# Side-chain replacements in a minibinder against Mobilization protein

The target was Mobilization protein from Entomospira nematocera.

Target sequence: MSEELSVKVARLETAVRKDQEHQQREITELKSSVHILSREFHASQGELKSVGELYQLYRSLTNRIERDSEKRDAQHKELLNALSKKLDAGAPAKWAVNFQKIMQWLIWFFMLMGAFGMGNWLQATLIQH

Starting binder sequence: SKEDKEVKKKLMKILEKVEAQTKKQEKEDKKVERRLDEIAEENPNHEFVQMLIEFLRQMIKVNAKYQRRFARKIREAVVS

In silico complex, binder last:
Amino acid sequence: MSEELSVKVARLETAVRKDQEHQQREITELKSSVHILSREFHASQGELKSVGELYQLYRSLTNRIERDSEKRDAQHKELLNALSKKLDAGAPAKWAVNFQKIMQWLIWFFMLMGAFGMGNWLQATLIQH
Amino acid sequence: SKEDKEVKKKLMKILEKVEAQTKKQEKEDKKVERRLDEIAEENPNHEFVQMLIEFLRQMIKVNAKYQRRFARKIREAVVS
């Protein structure tokens, strides 16, 4: 049970994270297109009431999408916390929890090292499995 | 077991929140789409306005798509 649940939790986390990344990319591309079109219009033809209203709708929609994404992230974290409690009840949770903490620490460490140029990465052979 | 029942109850509450959010977003999307339709009818031959409206429709569609996928994934995780 606990190993099967652990796999389901890992699959859910990965799937949700990938969806969030894909959504951000798609929204960013659309925002860029709207921005370019708006600039071209203002440069060549002047302002219309309808363009001004559409730009306000764009800003309102952008803010709402950000809030929706934040709510999904919070709800996802609530779910993961609830599932982690179930894993603790059904598994040798000490090993699994320690592994997750170790992996999180390694990711954080490499991000910091990358920021200072010390993340030559390339110790990929260190992580080889 | 009693702990499994409590975890499942908490998971069902999370699912209810996600589904309520989905319905709320659908209502808000419908309002925005209605206003976009009105602006499109007010500017039927204005190519720039029509293109801008279409981009906004796509933003609504993308956000709605991922909210529905999120809700489905949560339901599958909770119901299994």

Every structure and binding effect described here is a computational prediction, not a measurement.

## Trial 1: V18S

V18S against the running best, still the starting design, was a tie in predicted binding. In the binder's first helix, V18 rested against target Q75, which the smaller serine only grazed, and binder L11 lost its contact with target L79. Neither loss appeared to matter much, and V18 stayed.

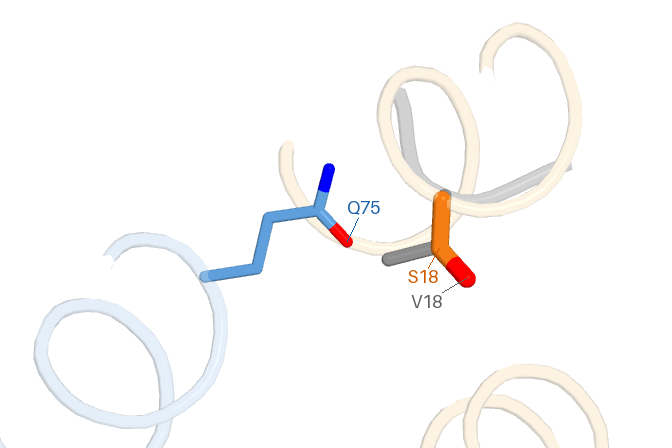
V18S near target Q75, with the old side chain in gray, the new one in orange and the target in blue. These views use one predicted model apiece and draw its polar contacts as dashes; some don't hold up in repeat predictions, and the text doesn't count them.

## Trial 2: F48H

Against the running best, F48H was predicted to make a better binder. At the start of the second helix, histidine kept the phenylalanine's contacts with target L37 and F41 but gave up V51. Meanwhile binder L52 reached target L37 and Y55, and binder Q21 gained a hydrogen bond to target K71. The smaller ring may have let its neighbours settle closer. H48 was carried forward.

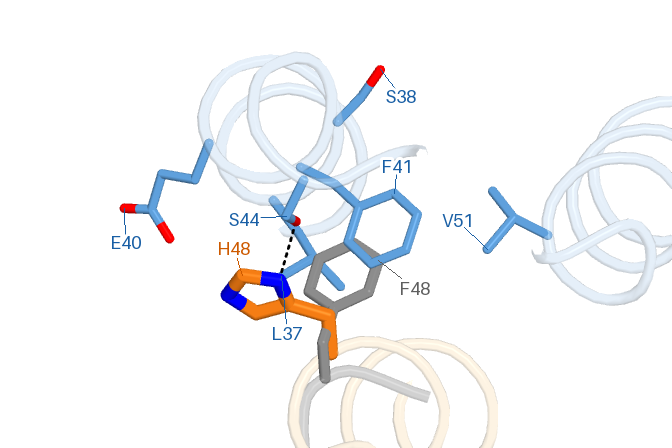
F48H among target L37, E40, F41 and V51.

## Trial 3: K24Q, L52F and F55I

The binder was changed by K24Q, L52F and F55I, and predicted binding improved. F52 kept the leucine's contacts with target V34, L37, L54 and Y55 and added F41 and Y58, as though the ring filled this hydrophobic patch more fully. One turn along, I55 held target S33 and V34 while trading L37 for L30. Binder position 24 made no lasting contact before or after. All three replacements were kept, their separate shares unknown.

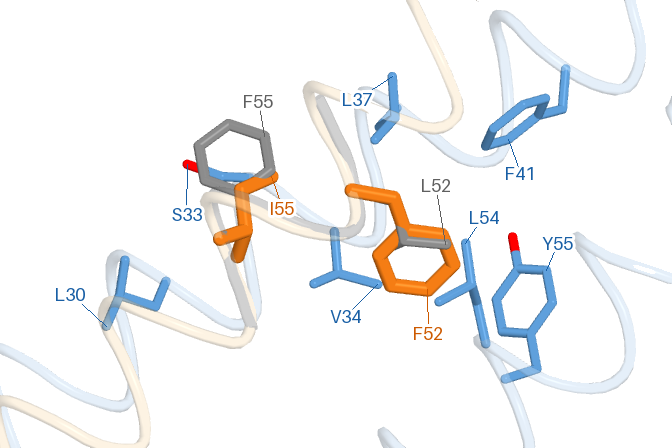
L52F and F55I with target L30, V34, L37, F41, L54 and Y55.

## Trial 4: L11G, Q58N and F70Y

When L11G, Q58N and F70Y were applied, modelled binding weakened. Binder L11 had lain against target L79, A82 and L83; glycine, which also tends to destabilize helices, scarcely reached L79. Y70 formed hydrogen bonds to target Q75 and the R72 backbone but lost the phenylalanine's packing against Q75 and H76. N58 still met target L30. Lost packing at either 11 or 70 could have been responsible, and the set was dropped.

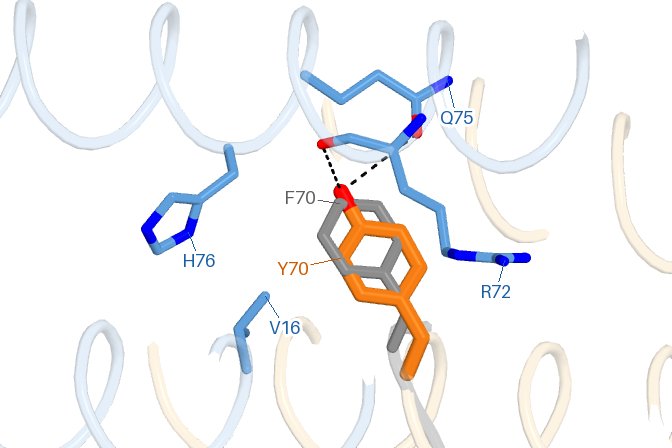
F70Y with target V16, R72, Q75 and H76.

## Trial 5: K10E and K65R

The predicted consequence of K10E and K65R was essentially preserved binding. K10 had sat near the like-charged target K85, whereas E10 formed a salt bridge with it and touched target A82. R65 kept the lysine's salt bridge to target E26. The better charge match brought no clear benefit, perhaps because water screens such pairs, and neither replacement was kept.

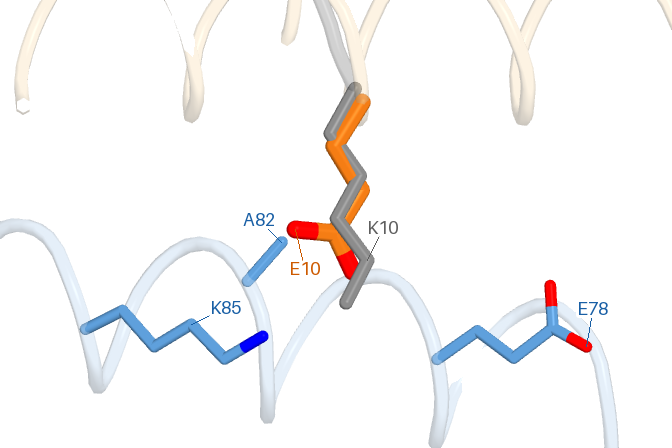
K10E beside target E78, A82 and K85.

## Trial 6: I14T, I55A and F70M

Compared with the running best, the binder carrying I14T, I55A and F70M showed a large loss of predicted affinity. T14 gave up the isoleucine's contacts with target E78 and L79. A55 only brushed target L30 and V34, and M70 held target R72 and H76 but released V16 and Q75. Thinning the nonpolar packing in several places probably explained the fall, and the variant was discarded.

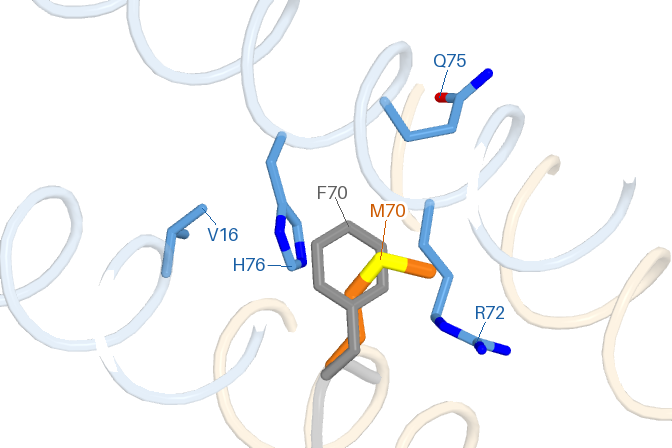
F70M with target V16, R72, Q75 and H76.

## Trial 7: F70Q and V78W

With F70Q and V78W set against the running best, the predicted advantage went to the running best. Q70 lay along target R72 and hydrogen-bonded to its backbone, but lacked the ring's contacts with V16, Q75 and H76. Binder V78 had grazed target L79, and tryptophan found no stable partner. Losing the ring was a plausible cause, though it was not isolated. Neither replacement was retained.

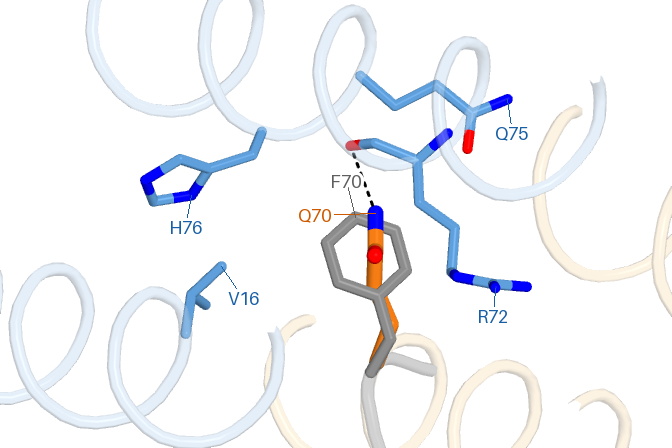
F70Q with target V16, R72, Q75 and H76.

## Trial 8: S80D

S80D was predicted to leave binding about level with the running best. The binder's C-terminal serine hardly met target K8, while aspartate made a backbone hydrogen bond with it. A chain end is often mobile, which may be why this counted for little. S80 stayed.

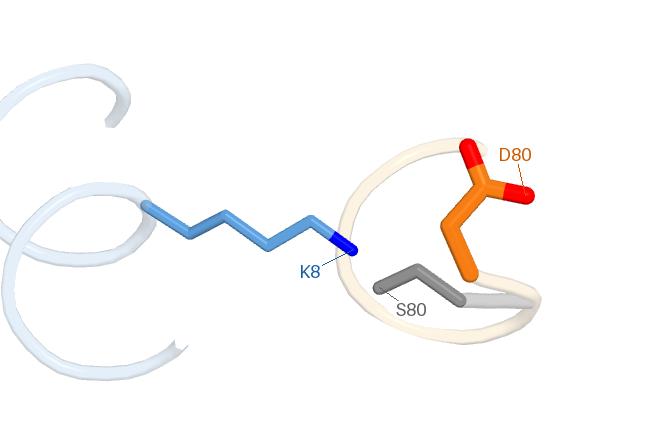
S80D beside target K8.

## Trial 9: V18L and I55P

The binder was altered by V18L and I55P, and computed binding suffered. L18 sat against target Q75 as valine had. P55 kept target V34 but lost L30 and S33, and binder H48 lost its contacts with target L37 and E40. Proline cannot donate a helical backbone hydrogen bond, so it may have distorted the second helix as well as removing packing. The pair was dropped.

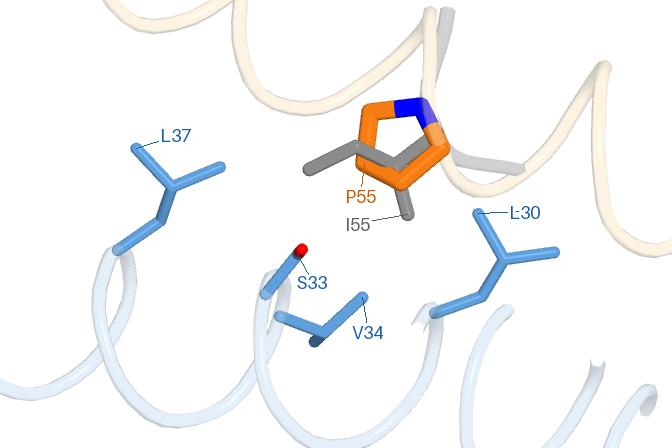
I55P with target L30, S33, V34 and L37.

## Trial 10: Q58K and K73R

When Q58K and K73R were applied, predicted binding remained much the same. K58 leaned on target L30 as glutamine had, and R73 reproduced the lysine's contact with target A15 and salt bridge to D19. Each long side chain seemed to do its predecessor's job, and the running best stood.

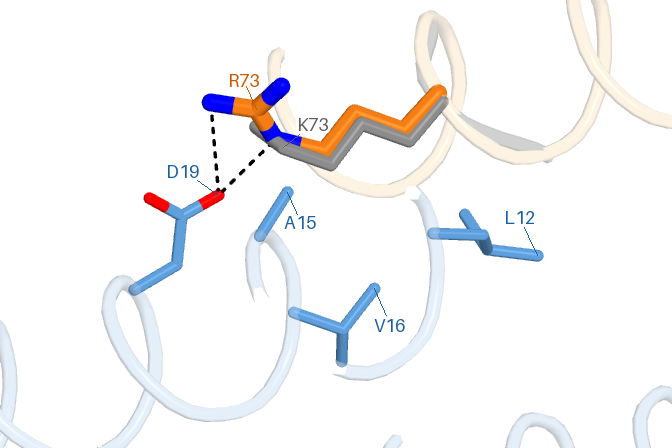
K73R with target L12, A15, V16 and D19.

## Trial 11: L11E and H46S

The modelled consequence of L11E and H46S was stronger binding. E11 gave up the leucine's contacts with target A82 and L83, but still lay against L79 and added a salt bridge to K86. In the binder's connecting loop, H46 had only skimmed target F41, whereas S46 tucked against target E47 and hydrogen-bonded to it. Either new polar pairing could have supplied the gain, and both replacements were carried forward.

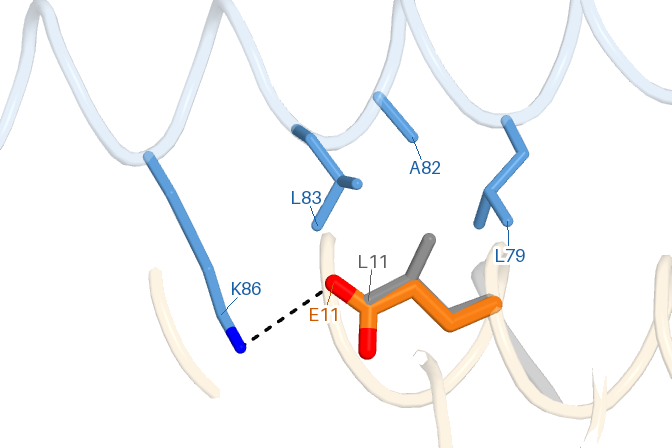
L11E with target L79, A82, L83 and K86.

## Trial 12: F70E

Relative to the running best, the binder carrying F70E showed a steep drop in predicted affinity. Glutamate touched target R72 and hydrogen-bonded to H76, but lost the packing against V16, Q75 and H76 and brought a negative charge close to target D19. The salt bridge from binder K65 to target E26 also disappeared. This lone replacement showed that position 70 mattered, probably through both packing and charge. F70 stayed.

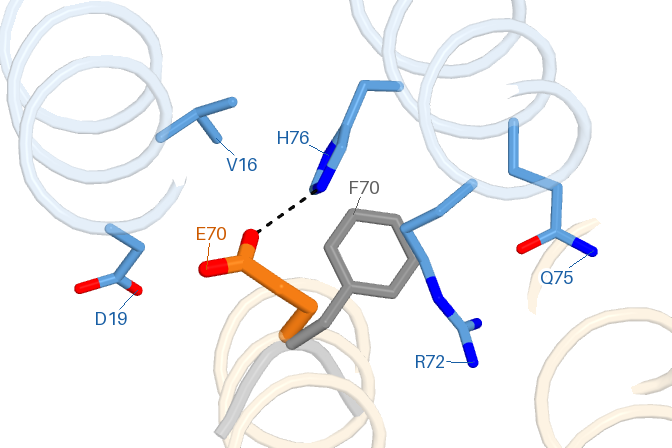
F70E with target V16, D19, R72, Q75 and H76.

## Trial 13: V18I and F70A

Between the variant with V18I and F70A and the running best, the prediction favored the running best. Of the ring's target partners, A70 retained only R72, and I18 met target Q75 more loosely than valine had. Alanine adds no charge, so the result was consistent with a need for the ring's bulk, although V18I may have contributed. Neither was kept.

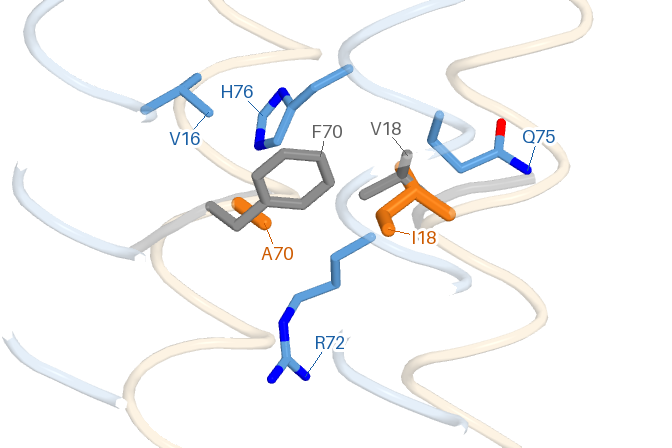
F70A and V18I with target V16, R72, Q75 and H76.

## Trial 14: R35Y and K73R

Against the running best, R35Y and K73R were predicted to give a better binder. Late in the first helix, R35 had formed a salt bridge with target E53; tyrosine lay against target L57 instead. R73 again kept target A15 and D19. Since K73R had been part of a tie in trial 10, the new ring-on-leucine contact seemed the likelier explanation, but R35Y was not tested alone. Both were carried forward.

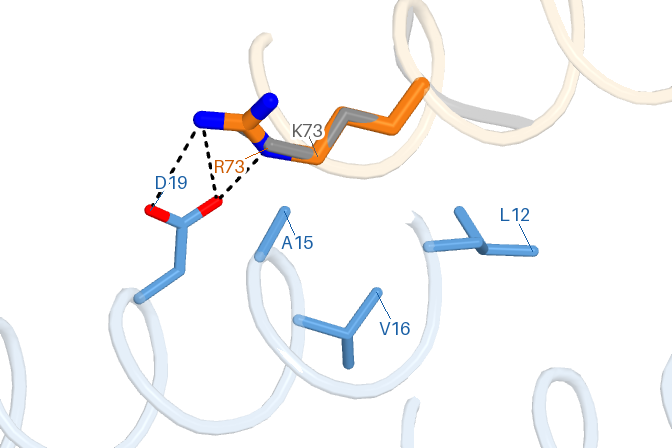
K73R with target L12, A15, V16 and D19.

## Trial 15: Q21E

The binder was changed by Q21E, with no clear net effect on predicted binding. Glutamine's hydrogen bond to target Q75 gave way to packing and a salt bridge with target K71, but the new carboxylate also sat near target D68. Attraction and repulsion may have cancelled, and Q21 stayed.

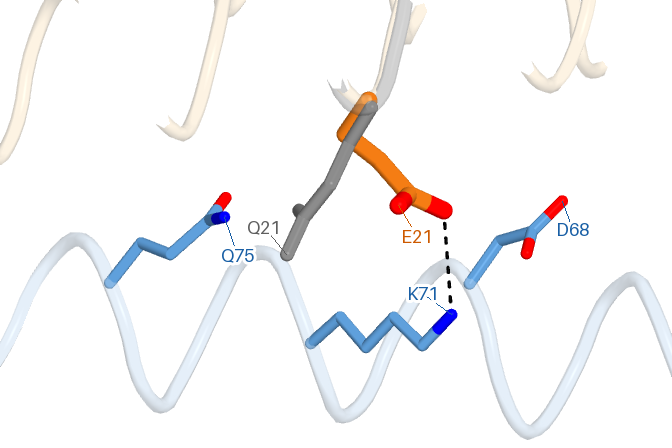
Q21E with target D68, K71 and Q75.

## Trial 16: Q67N

With Q67N applied, binding was expected to hold about steady. Glutamine had both lain against target R72 and hydrogen-bonded to it. The shorter asparagine lost that packing but bonded to target D68 as well as R72, apparently an even trade. Q67 was retained.

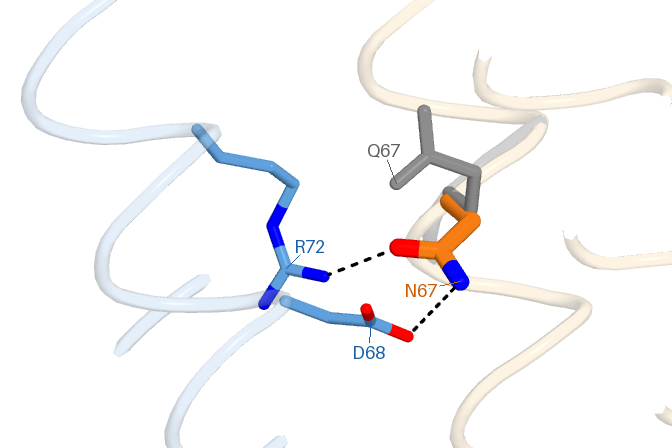
Q67N beside target D68 and R72.

## Trial 17: E11D, M59L and V62A

The computed consequence of E11D, M59L and V62A was much weaker binding. D11 still touched target L79 but lost the salt bridge to K86. L59 exchanged target L61 for I27, and A62 only skimmed target E26 and I27, where valine had fitted closely. Each new side chain had less reach, a plausible reason for the loss, though none could be singled out. All were discarded.

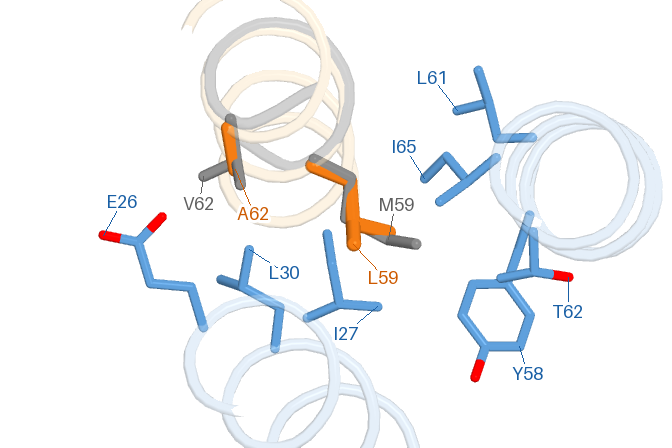
M59L and V62A with target E26, I27, L30, Y58, L61 and I65.

## The final design

The overall best came from trial 14. It carried L11E, K24Q, R35Y, H46S, F48H, L52F, F55I and K73R, and was predicted to bind far better than the start, with a confidently modelled interface.

Final sequence: SKEDKEVKKKEMKILEKVEAQTKQQEKEDKKVERYLDEIAEENPNSEHVQMFIEILRQMIKVNAKYQRRFARRIREAVVS

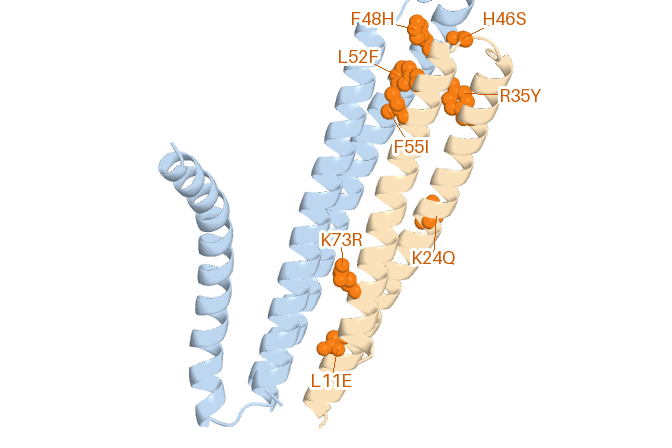
The final complex, with the target in pale blue, the binder in pale orange and the side chains that differ from the start as orange spheres.

## What this target wants from a binder

The predictions favored a well-filled nonpolar face on the binder's second helix. F52, I55, L56, M59 and V62 covered the target surface formed by I27, L30, V34, L37, L54 and Y58. At one end, histidine served better than phenylalanine at binder position 48. Toward the other, F70 sat among target V16, R72, Q75 and H76, and every variant that replaced it fared worse, although only F70E was tested alone.

Around this core, the favored designs had a glutamate at 11 reaching target K86, a tyrosine at 35 against target L57 and a serine at 46 bonding to target E47, each introduced alongside another replacement. Either lysine or arginine served at binder positions 65 and 73, opposite target E26 and D19. New polar contacts at binder positions 10, 21, 67 and 80 brought no clear gain.

The predictions argued against an acid at binder position 70 and, on the evidence of combined replacements, against glycine or proline within the contacting helices and against trimming positions 55, 62 or 70 to alanine.